# Fitting a minibinder to a PIN-family toxin

A phenylalanine sits on a helix in the middle of this binding site, with lysines and arginines scattered around it. The target is a putative PIN-family toxin component of a toxin-antitoxin system from an Acidobacteriota bacterium, and the binder is a helical protein of 65 residues. Every structure and binding outcome here is computed, not measured.

Target: MRRVTFDTNVFISALNFGGNPKRLLDMAVAREVEVAISDPIIAEIERVLRVKFKWQADEVADTLKLISSFTQRVEPKQTLDVVKSDPDDNRIVECAVESGSEAIVTHDKDLLRMKEYQGIRVVKVLDFLREGPERGR

Starting binder: MKELSREEIKEIGKRAAKWAEENDEDVDEFYSLFLKYVFGDELSDEELEKLRKIFKKHDFDKYLQ

Predicted structure:
């Protein structure tokens, strides 16, 4: 099973907007891909849903329980500063490194511009979906 | 750009998601810029102009200042 890390914005778009991000999230729920997550990422999801998207507390709590049910939590031991433009993006890279993720899936063009970090590819949601479970290129 | 309600954010994002199923160009850039805006992150003048152009392309003009 392939292991990946989702950028926070992939979770947010899947949960609020549907479309291809939702298809990717459904693959994770079905255990077709293993998604690593960390406490900073969980905290950012909670904050964005509650503060920016105005979700009710019970909606947020239920959603975090769902996310926990299909993700693999890791505790990054390294503090990285590889993305200068957005400190929160460094939290994504740290999770991917600690988990041994093969890819980071994101909408963020600054992360995508890296193309890779330490053998970890940075890919768009649609590009990852087109690769399928067996193609990881 | 004006402060967006929960329903406006959801509607804009759902329309973009539907567009992504029919055409994949510009959608990830839109999500990147739009979610930066929603998150309260600062966008450069260039980024804001790009976001405004995408809003016009998708008939979201009523959300522009």
């Amino acid at each position: 099973m392939r292991r990946v890390t989702f950028d926070t914005n992939v979770f947010i778009s899947a949960l609020n907007f549907g479309g291809n991000p939702k298809r990717l999230l459904d693959m994770a729920v079905a255990r077709e891909v293993e998604v690593a997550i960390s406490d900073p990422i969980i905290a950012e999801i909670e904050r964005v849903l509650r503060v920016k998207f105005k979700w009710q507390a019970d909606e947020v709590a239920d959603t975090l329980k769902l996310i926990s049910s299909f993700t693999q939590r890791v505790e990054p031991k390294q503090t990285l500063d590889v993305v200068k433009s957005d400190p929160d993006d460094n939290r994504i890279v740290e999770c991917a490194v600690e988990s041994g993720s093969e890819a980071i899936v994101t909408h963020d063009k600054d992360l995508l511009r890296m193309k890779e970090y330490q053998g970890i590819r940075v890919v768009k949601v649609l590009d990852f979906l087109r690769e399928g479970p067996e193609r990881g290129r | 750009m004006k402060e967006l309600s929960r329903e406006e954010i959801k509607e804009i994002g759902k329309r973009a998601a539907k567009w992504a199923e029919e055409n994949d160009e510009d959608v990830d850039e839109f999500y990147s810029l739009f979610l930066k805006y929603v998150f309260g992150d600062e966008l450069s003048d260039e980024e804001l102009e790009k976001l405004r152009k995408i809003f016009k392309k998708h008939d979201f003009d009523k959300y522009l200042q």

That phenylalanine is the target's F17, and the binder's first two helices lie against it. A script picks the substitutions, always in the binder, and each variant is compared with the incumbent, the best design so far.

## R6L+I9V+D28S

In helix 1, R6 rests on the target's F53, K54 and W55 and hydrogen-bonds to the K54 backbone, while I9 contacts F17 and F53. In helix 2, D28 hydrogen-bonds to the target's H107 and lies against K124. What happens to binding with R6L+I9V+D28S? It probably improves, and this variant becomes the incumbent.

L6 stays on F53 and K54, V9 only grazes the phenylalanines, and S28 keeps the aspartate's contacts. Leucine may suit an aromatic ring flanked by lysines better than another positive charge does, though the substitutions cannot be credited separately.

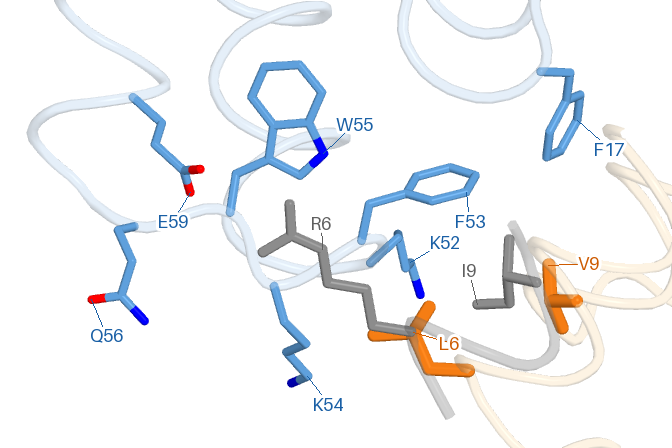
R6L and I9V near the target's F17, F53 and K54, with old side chains gray, new ones orange and target residues blue. Dashes in these pictures mark polar contacts in a single prediction; the description keeps to bonds found in a majority of the models.

## E25V+F39Y

E25, in the loop after helix 1, brushes the target's N20 and L126. F39, in helix 2, sits against the target's V48, K52 and F53. Is binding gained or reduced? Gained, the prediction says, and both substitutions carry forward.

Y39 hydrogen-bonds to the target's N9 and the K52 backbone while staying against V48. V25 makes little contact, and binder F34 now reaches F17. Tyrosine plausibly helps by keeping the ring and adding a hydroxyl for a polar neighbor.

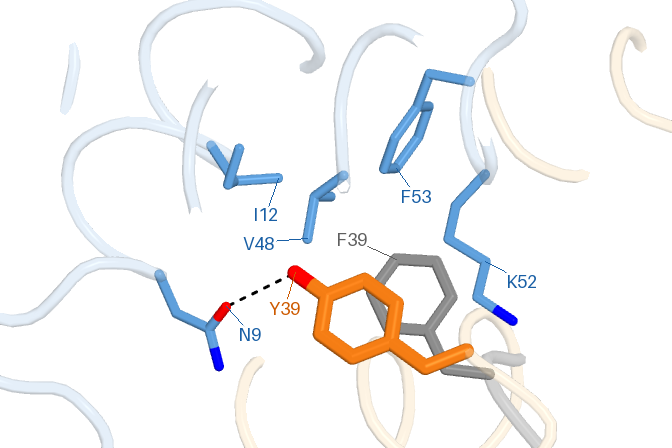
F39Y among the target's N9, V48, K52 and F53.

## E21V+D61P+Y63F

E21, in helix 1, lies along the target's G19, N20 and R23. D61 and Y63, in the binder's tail, have no lasting target contact. Is the binder improved? It appears not; predicted binding is far worse.

The variant finds no reliable placement on the target. Valine removes an acid near R23 and proline constrains the tail's backbone, so the damage could come from either region.

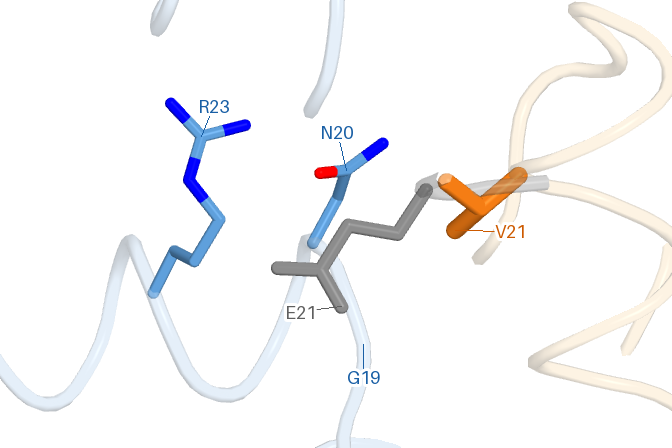
E21V laid onto the incumbent's pose, beside the target's G19, N20 and R23.

## K14Q+V27I+S32H

K14 in helix 1 leans on the target's F17, and loop residue V27 makes no steady contact. S32 in helix 2 skims the target's H107, D108 and K109. Does this variant lose affinity? No, it gains predicted affinity and takes over as incumbent.

Q14 keeps F17 and adds a hydrogen bond to the target's N16 backbone. H32 settles against H107 and D108, while I27 stays out of contact. The new bond and the fuller side chain at 32 are both plausible contributors.

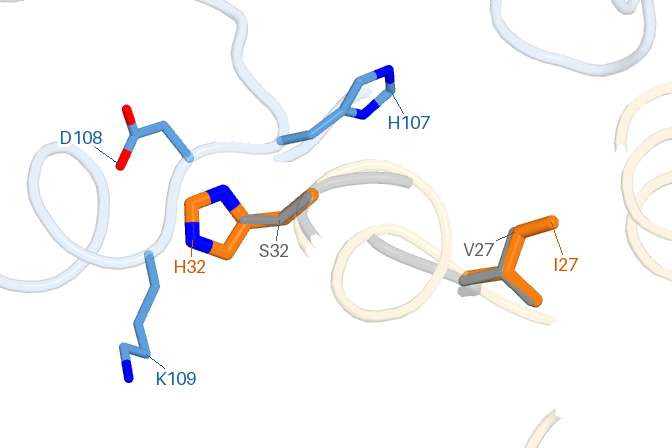
S32H and V27I, with the target's H107, D108 and K109.

## L6R+Q14R+H32S

Here L6 covers the target's F53 and K54, Q14 bonds to the N16 backbone beside F17, and H32 meets H107 and D108. How does binding respond? It probably deteriorates, so the incumbent stands.

R14 preserves the glutamine's contacts and R6 adds backbone hydrogen bonds, but S32 hardly reaches the target loop. That lost packing, or extra positive charge facing a basic site, may outweigh the new bonds.

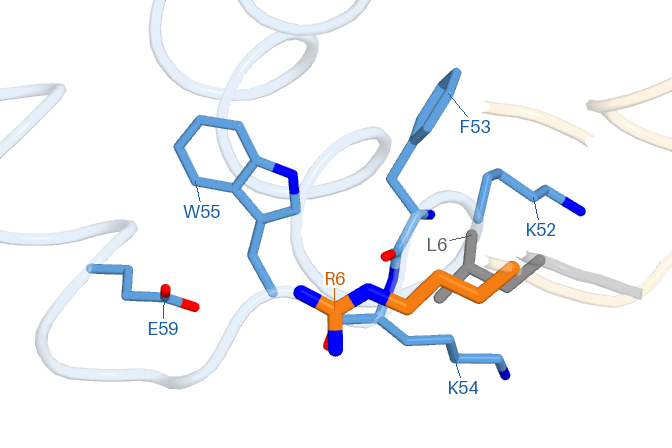
L6R beside the target's K52, F53, K54 and W55.

## L4F+E42P+F55M

L4 precedes helix 1, E42 lies in the loop after helix 2, and F55 belongs to helix 3. None holds a steady contact with the target. Is binding gained or reduced? Gained in the model, making this the new incumbent.

The replacements also stay off the target, and contacts elsewhere change too little to explain the gain. An effect on the binder's own fold, such as proline stiffening a loop, is possible.

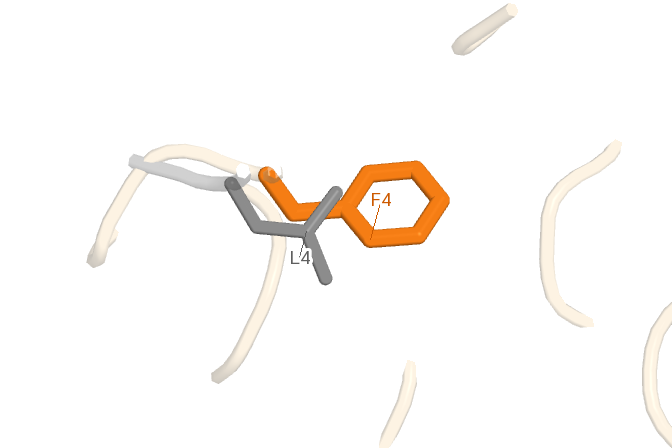
L4F, with no target residue near enough to draw.

## A20S+L48V+K50E

A20 in helix 1 just brushes the target's N20, while L48 and K50 in helix 3 make no sustained contact. Does this improve the binder? Apparently not; predicted binding is about the same, and the incumbent stays.

S20 is as peripheral as the alanine, and V48 and E50 remain off the interface. Binder Y39 loses its hold on the target's N9 at no evident cost, which cautions against leaning too hard on that bond.

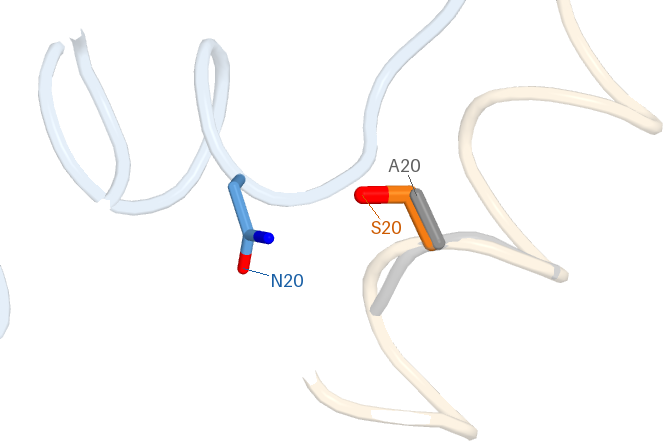
A20S next to the target's N20.

## L6M+K10L+H32V

L6 and K10 in helix 1 both touch the target's F53, with L6 also on K54. H32 now rests on the target's D108. Is affinity lost? No, predicted affinity is roughly preserved, though the variant is not adopted.

M6 keeps F53, L10 spans N16 and F53, and V32 contacts H107 instead of D108. These positions seem able to accept other nonpolar side chains that still reach the target, although gains and losses could be cancelling.

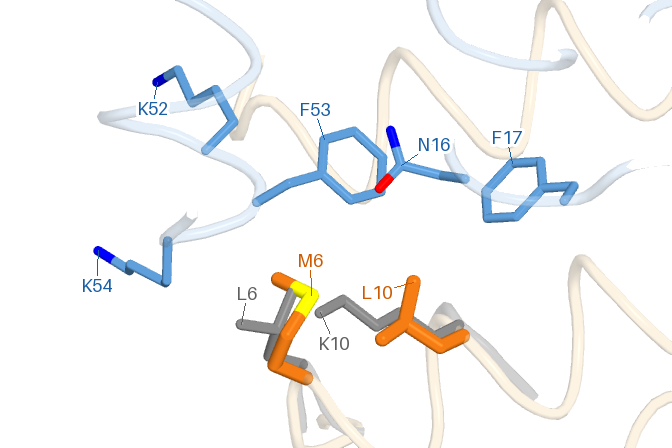
K10L and L6M near the target's N16, F17, F53 and K54.

## Q14Y+D24L+V25L

Q14 lies on the target's F17 and bonds to the N16 backbone. In the binder's loop, D24 forms a salt bridge and a backbone hydrogen bond with the target's R130, and V25 grazes N20 and L126. What becomes of binding? It probably deteriorates sharply.

No dependable complex emerges. Leucine cannot pair with R130's charge, which makes D24L a suspect, but the bulky tyrosine could also interfere.

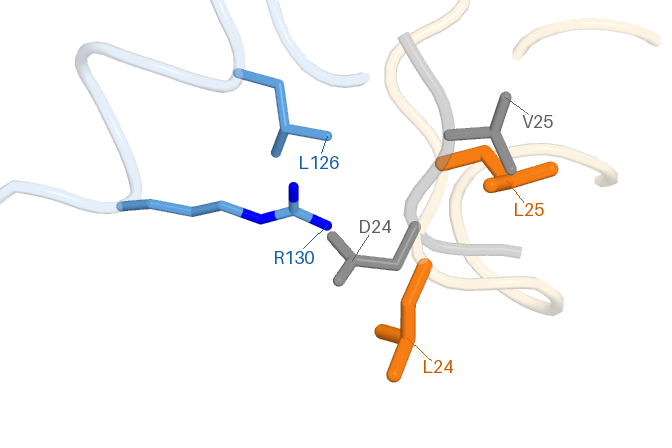
D24L and V25L near the target's L126 and R130.

## L6R+H32N+F60L

L6 contacts the target's F53 and K54, H32 contacts its D108, and the binder's tail residue F60 has no steady partner on the target. Is binding gained or reduced? Greatly reduced, by prediction.

R6 reaches the target's W55 and forms a salt bridge with its E59, yet N32 only skims the H107 loop and Y39 lets go of N9. As with the earlier return to arginine, added polar contacts do not rescue a variant that also loosens position 32.

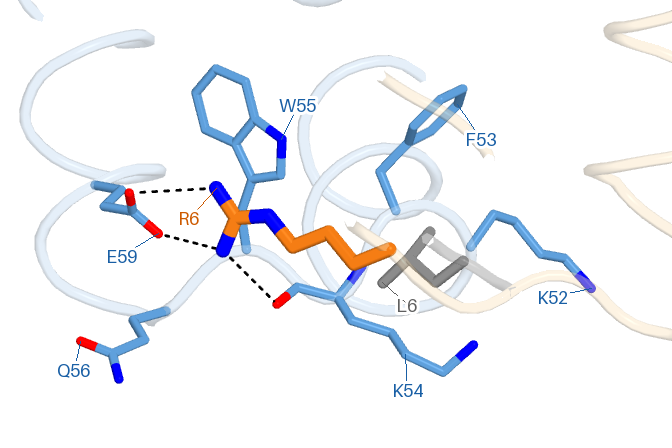
L6R with the target's F53, K54, W55 and E59.

## K56R+F60L

K56 in helix 3 and F60 in the tail both lack steady target contacts. Is the binder better for replacing them? It appears not; modelled binding worsens.

Neither new residue engages the target. Binder V9 gains contact with F17 and F53 while V38 loses F53, which offers no clear explanation. F60L has now appeared in two poorer variants, so the phenylalanine may support the binder's fold.

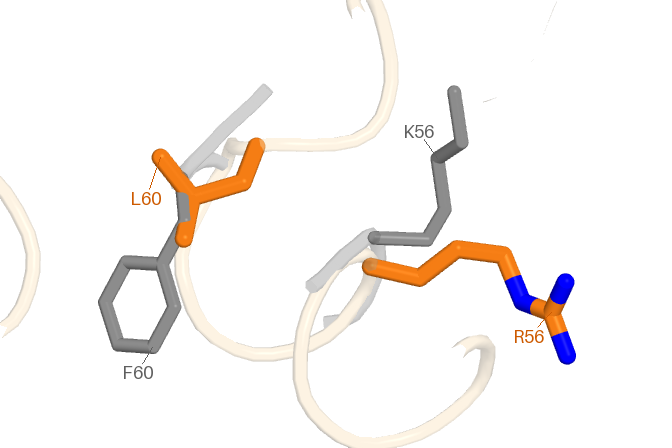
K56R and F60L, with no target residue within drawing range.

## D26E+H32A+F34M

Loop residue D26 forms a salt bridge with the target's K124 and lies against L126. In helix 2, H32 meets the target's D108 and F34 meets F17. Does the variant lose affinity? Yes, the predicted loss is large.

E26 retains the salt bridge but leaves L126, A32 loses touch with the target, and M34 stays on F17 without an aromatic ring. Thinner packing in several places is the likely cost.

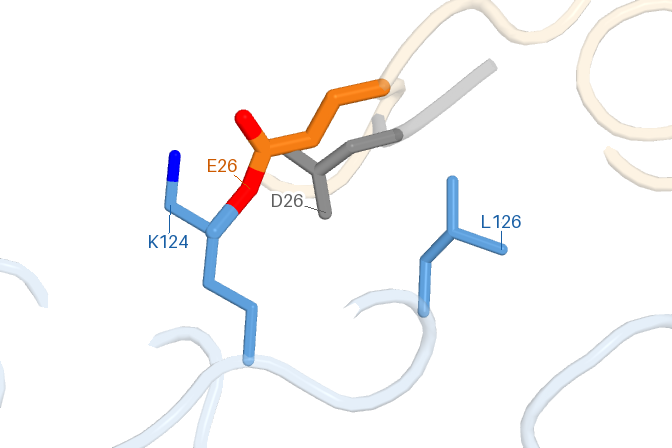
D26E beside the target's K124 and L126.

## G13E+D24N+Y39F

G13 in helix 1 lightly touches the target's F17, D24 pairs with R130, and Y39 hydrogen-bonds to N9. What happens to binding? It probably falls steeply.

The model cannot settle on a bound arrangement. An earlier incumbent carried F39, so suspicion falls more on crowding a glutamate beside F17 or on neutralizing D24.

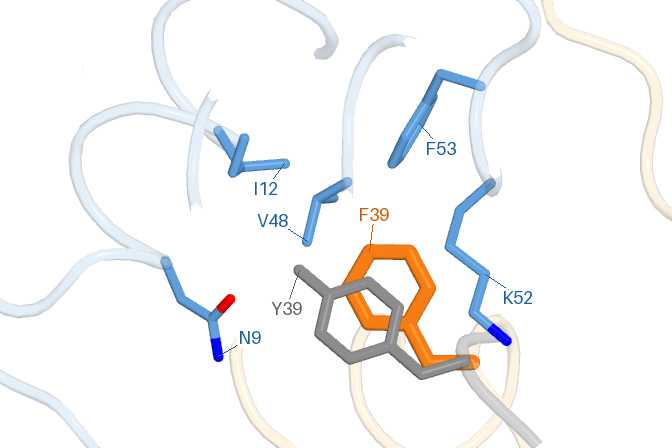
Y39F among the target's N9, V48, K52 and F53.

## D24P+V25I+L35I

D24 holds the target's R130, V25 brushes N20 and L126, and L35 in helix 2 sits against N9 and F17. Is binding gained or reduced? Reduced, and the computed drop is large.

Again there is no trustworthy docked structure. Proline removes the charge and restricts the loop, while isoleucine's branch near the backbone may fit poorly against F17.

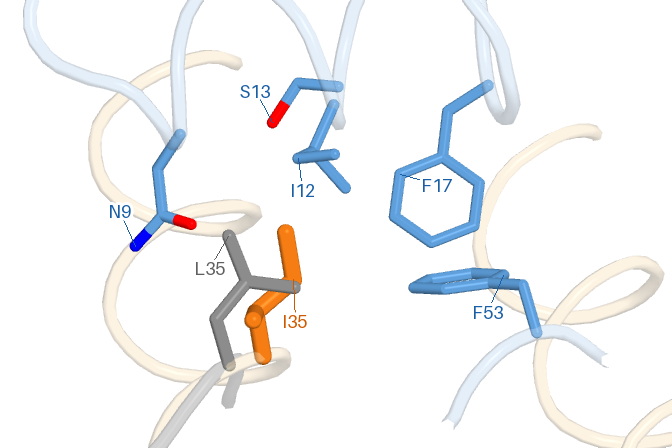
L35I near the target's N9, S13, F17 and F53.

## K10L+F30W+L48V

K10 touches the target's F53, whereas F30 in helix 2 and L48 in helix 3 have no regular target contact. Is this an improvement? It seems not; predicted binding declines.

L10 again reaches the target's N16 and F53, and W30 and V48 stay off the interface. K10L and L48V each appeared in a neutral variant, so tryptophan disturbing the binder's own packing is a reasonable, unproven guess.

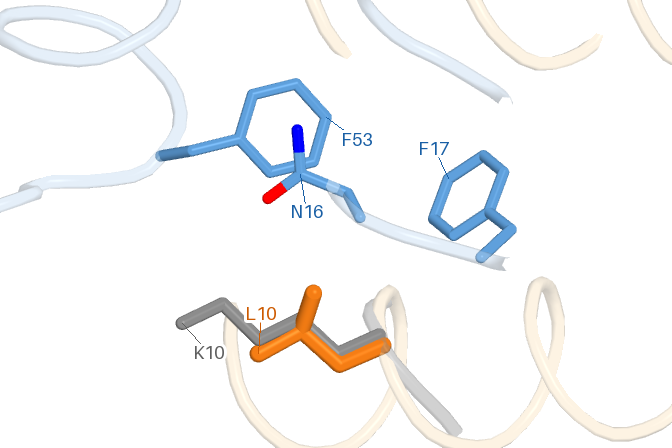
K10L beside the target's N16, F17 and F53.

## A17L+D24Y

Binder A17 in helix 1 sits against the target's F17, and D24 pairs with R130. Is affinity lost? Yes, the model predicts a heavy loss.

L17 only grazes F17, G18 and G19, Y24 has no steady partner, and binder Q14 loses both N16 and F17. Leucine may wedge helix 1 away just as the loop gives up its salt bridge.

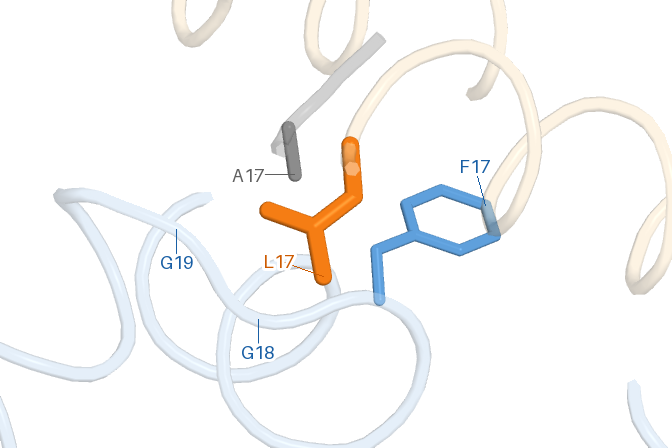
A17L against the target's F17, G18 and G19.

## What the predictions favor

The best design is the incumbent left by L4F+E42P+F55M, which also carries R6L+I9V+D28S, E25V+F39Y and K14Q+V27I+S32H. Its modelled interface is confident, and its predicted binding is far better than the starting binder's.

Final binder: MKEFSLEEVKEIGQRAAKWAEENDVDISEFYHLFLKYVYGDPLSDEELEKLRKIMKKHDFDKYLQ

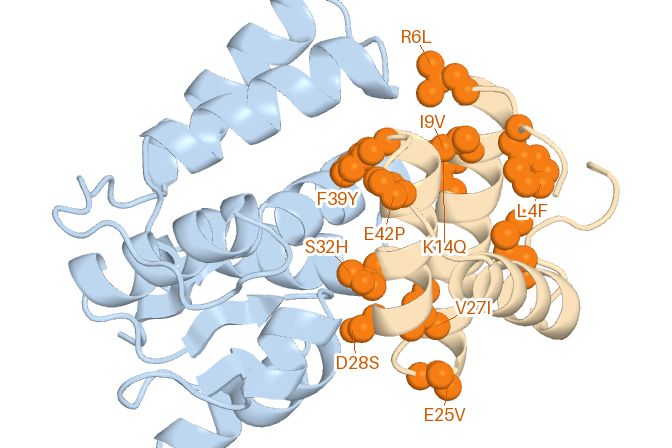
The final complex, with the target pale blue, the binder pale orange and side chains that differ from the start as orange spheres.

The predictions favor a close wrap around the target's F17, made by binder Q14, A17, Y31, F34 and L35, with small residues kept at 13 and 17. The target's F53 is covered by binder L6, K10 and V38, and leucine or methionine at 6 appears in better designs than arginine does. Tyrosine at 39 offers both packing and a hydroxyl near the target's N9.

On the other side, the favored design pairs acids with the target's bases: D24 with R130, and D26 with K124. Every variant replacing D24 fares far worse in the predictions, though each has other substitutions too. Position 32 seems to need a side chain that packs against the target's H107 or D108, as histidine and valine do.

The changes to avoid, on this computed evidence, are losing the acid at 24, crowding F17, putting serine, alanine or asparagine at 32, and casually replacing the binder's F30 or F60, which may matter without touching the target.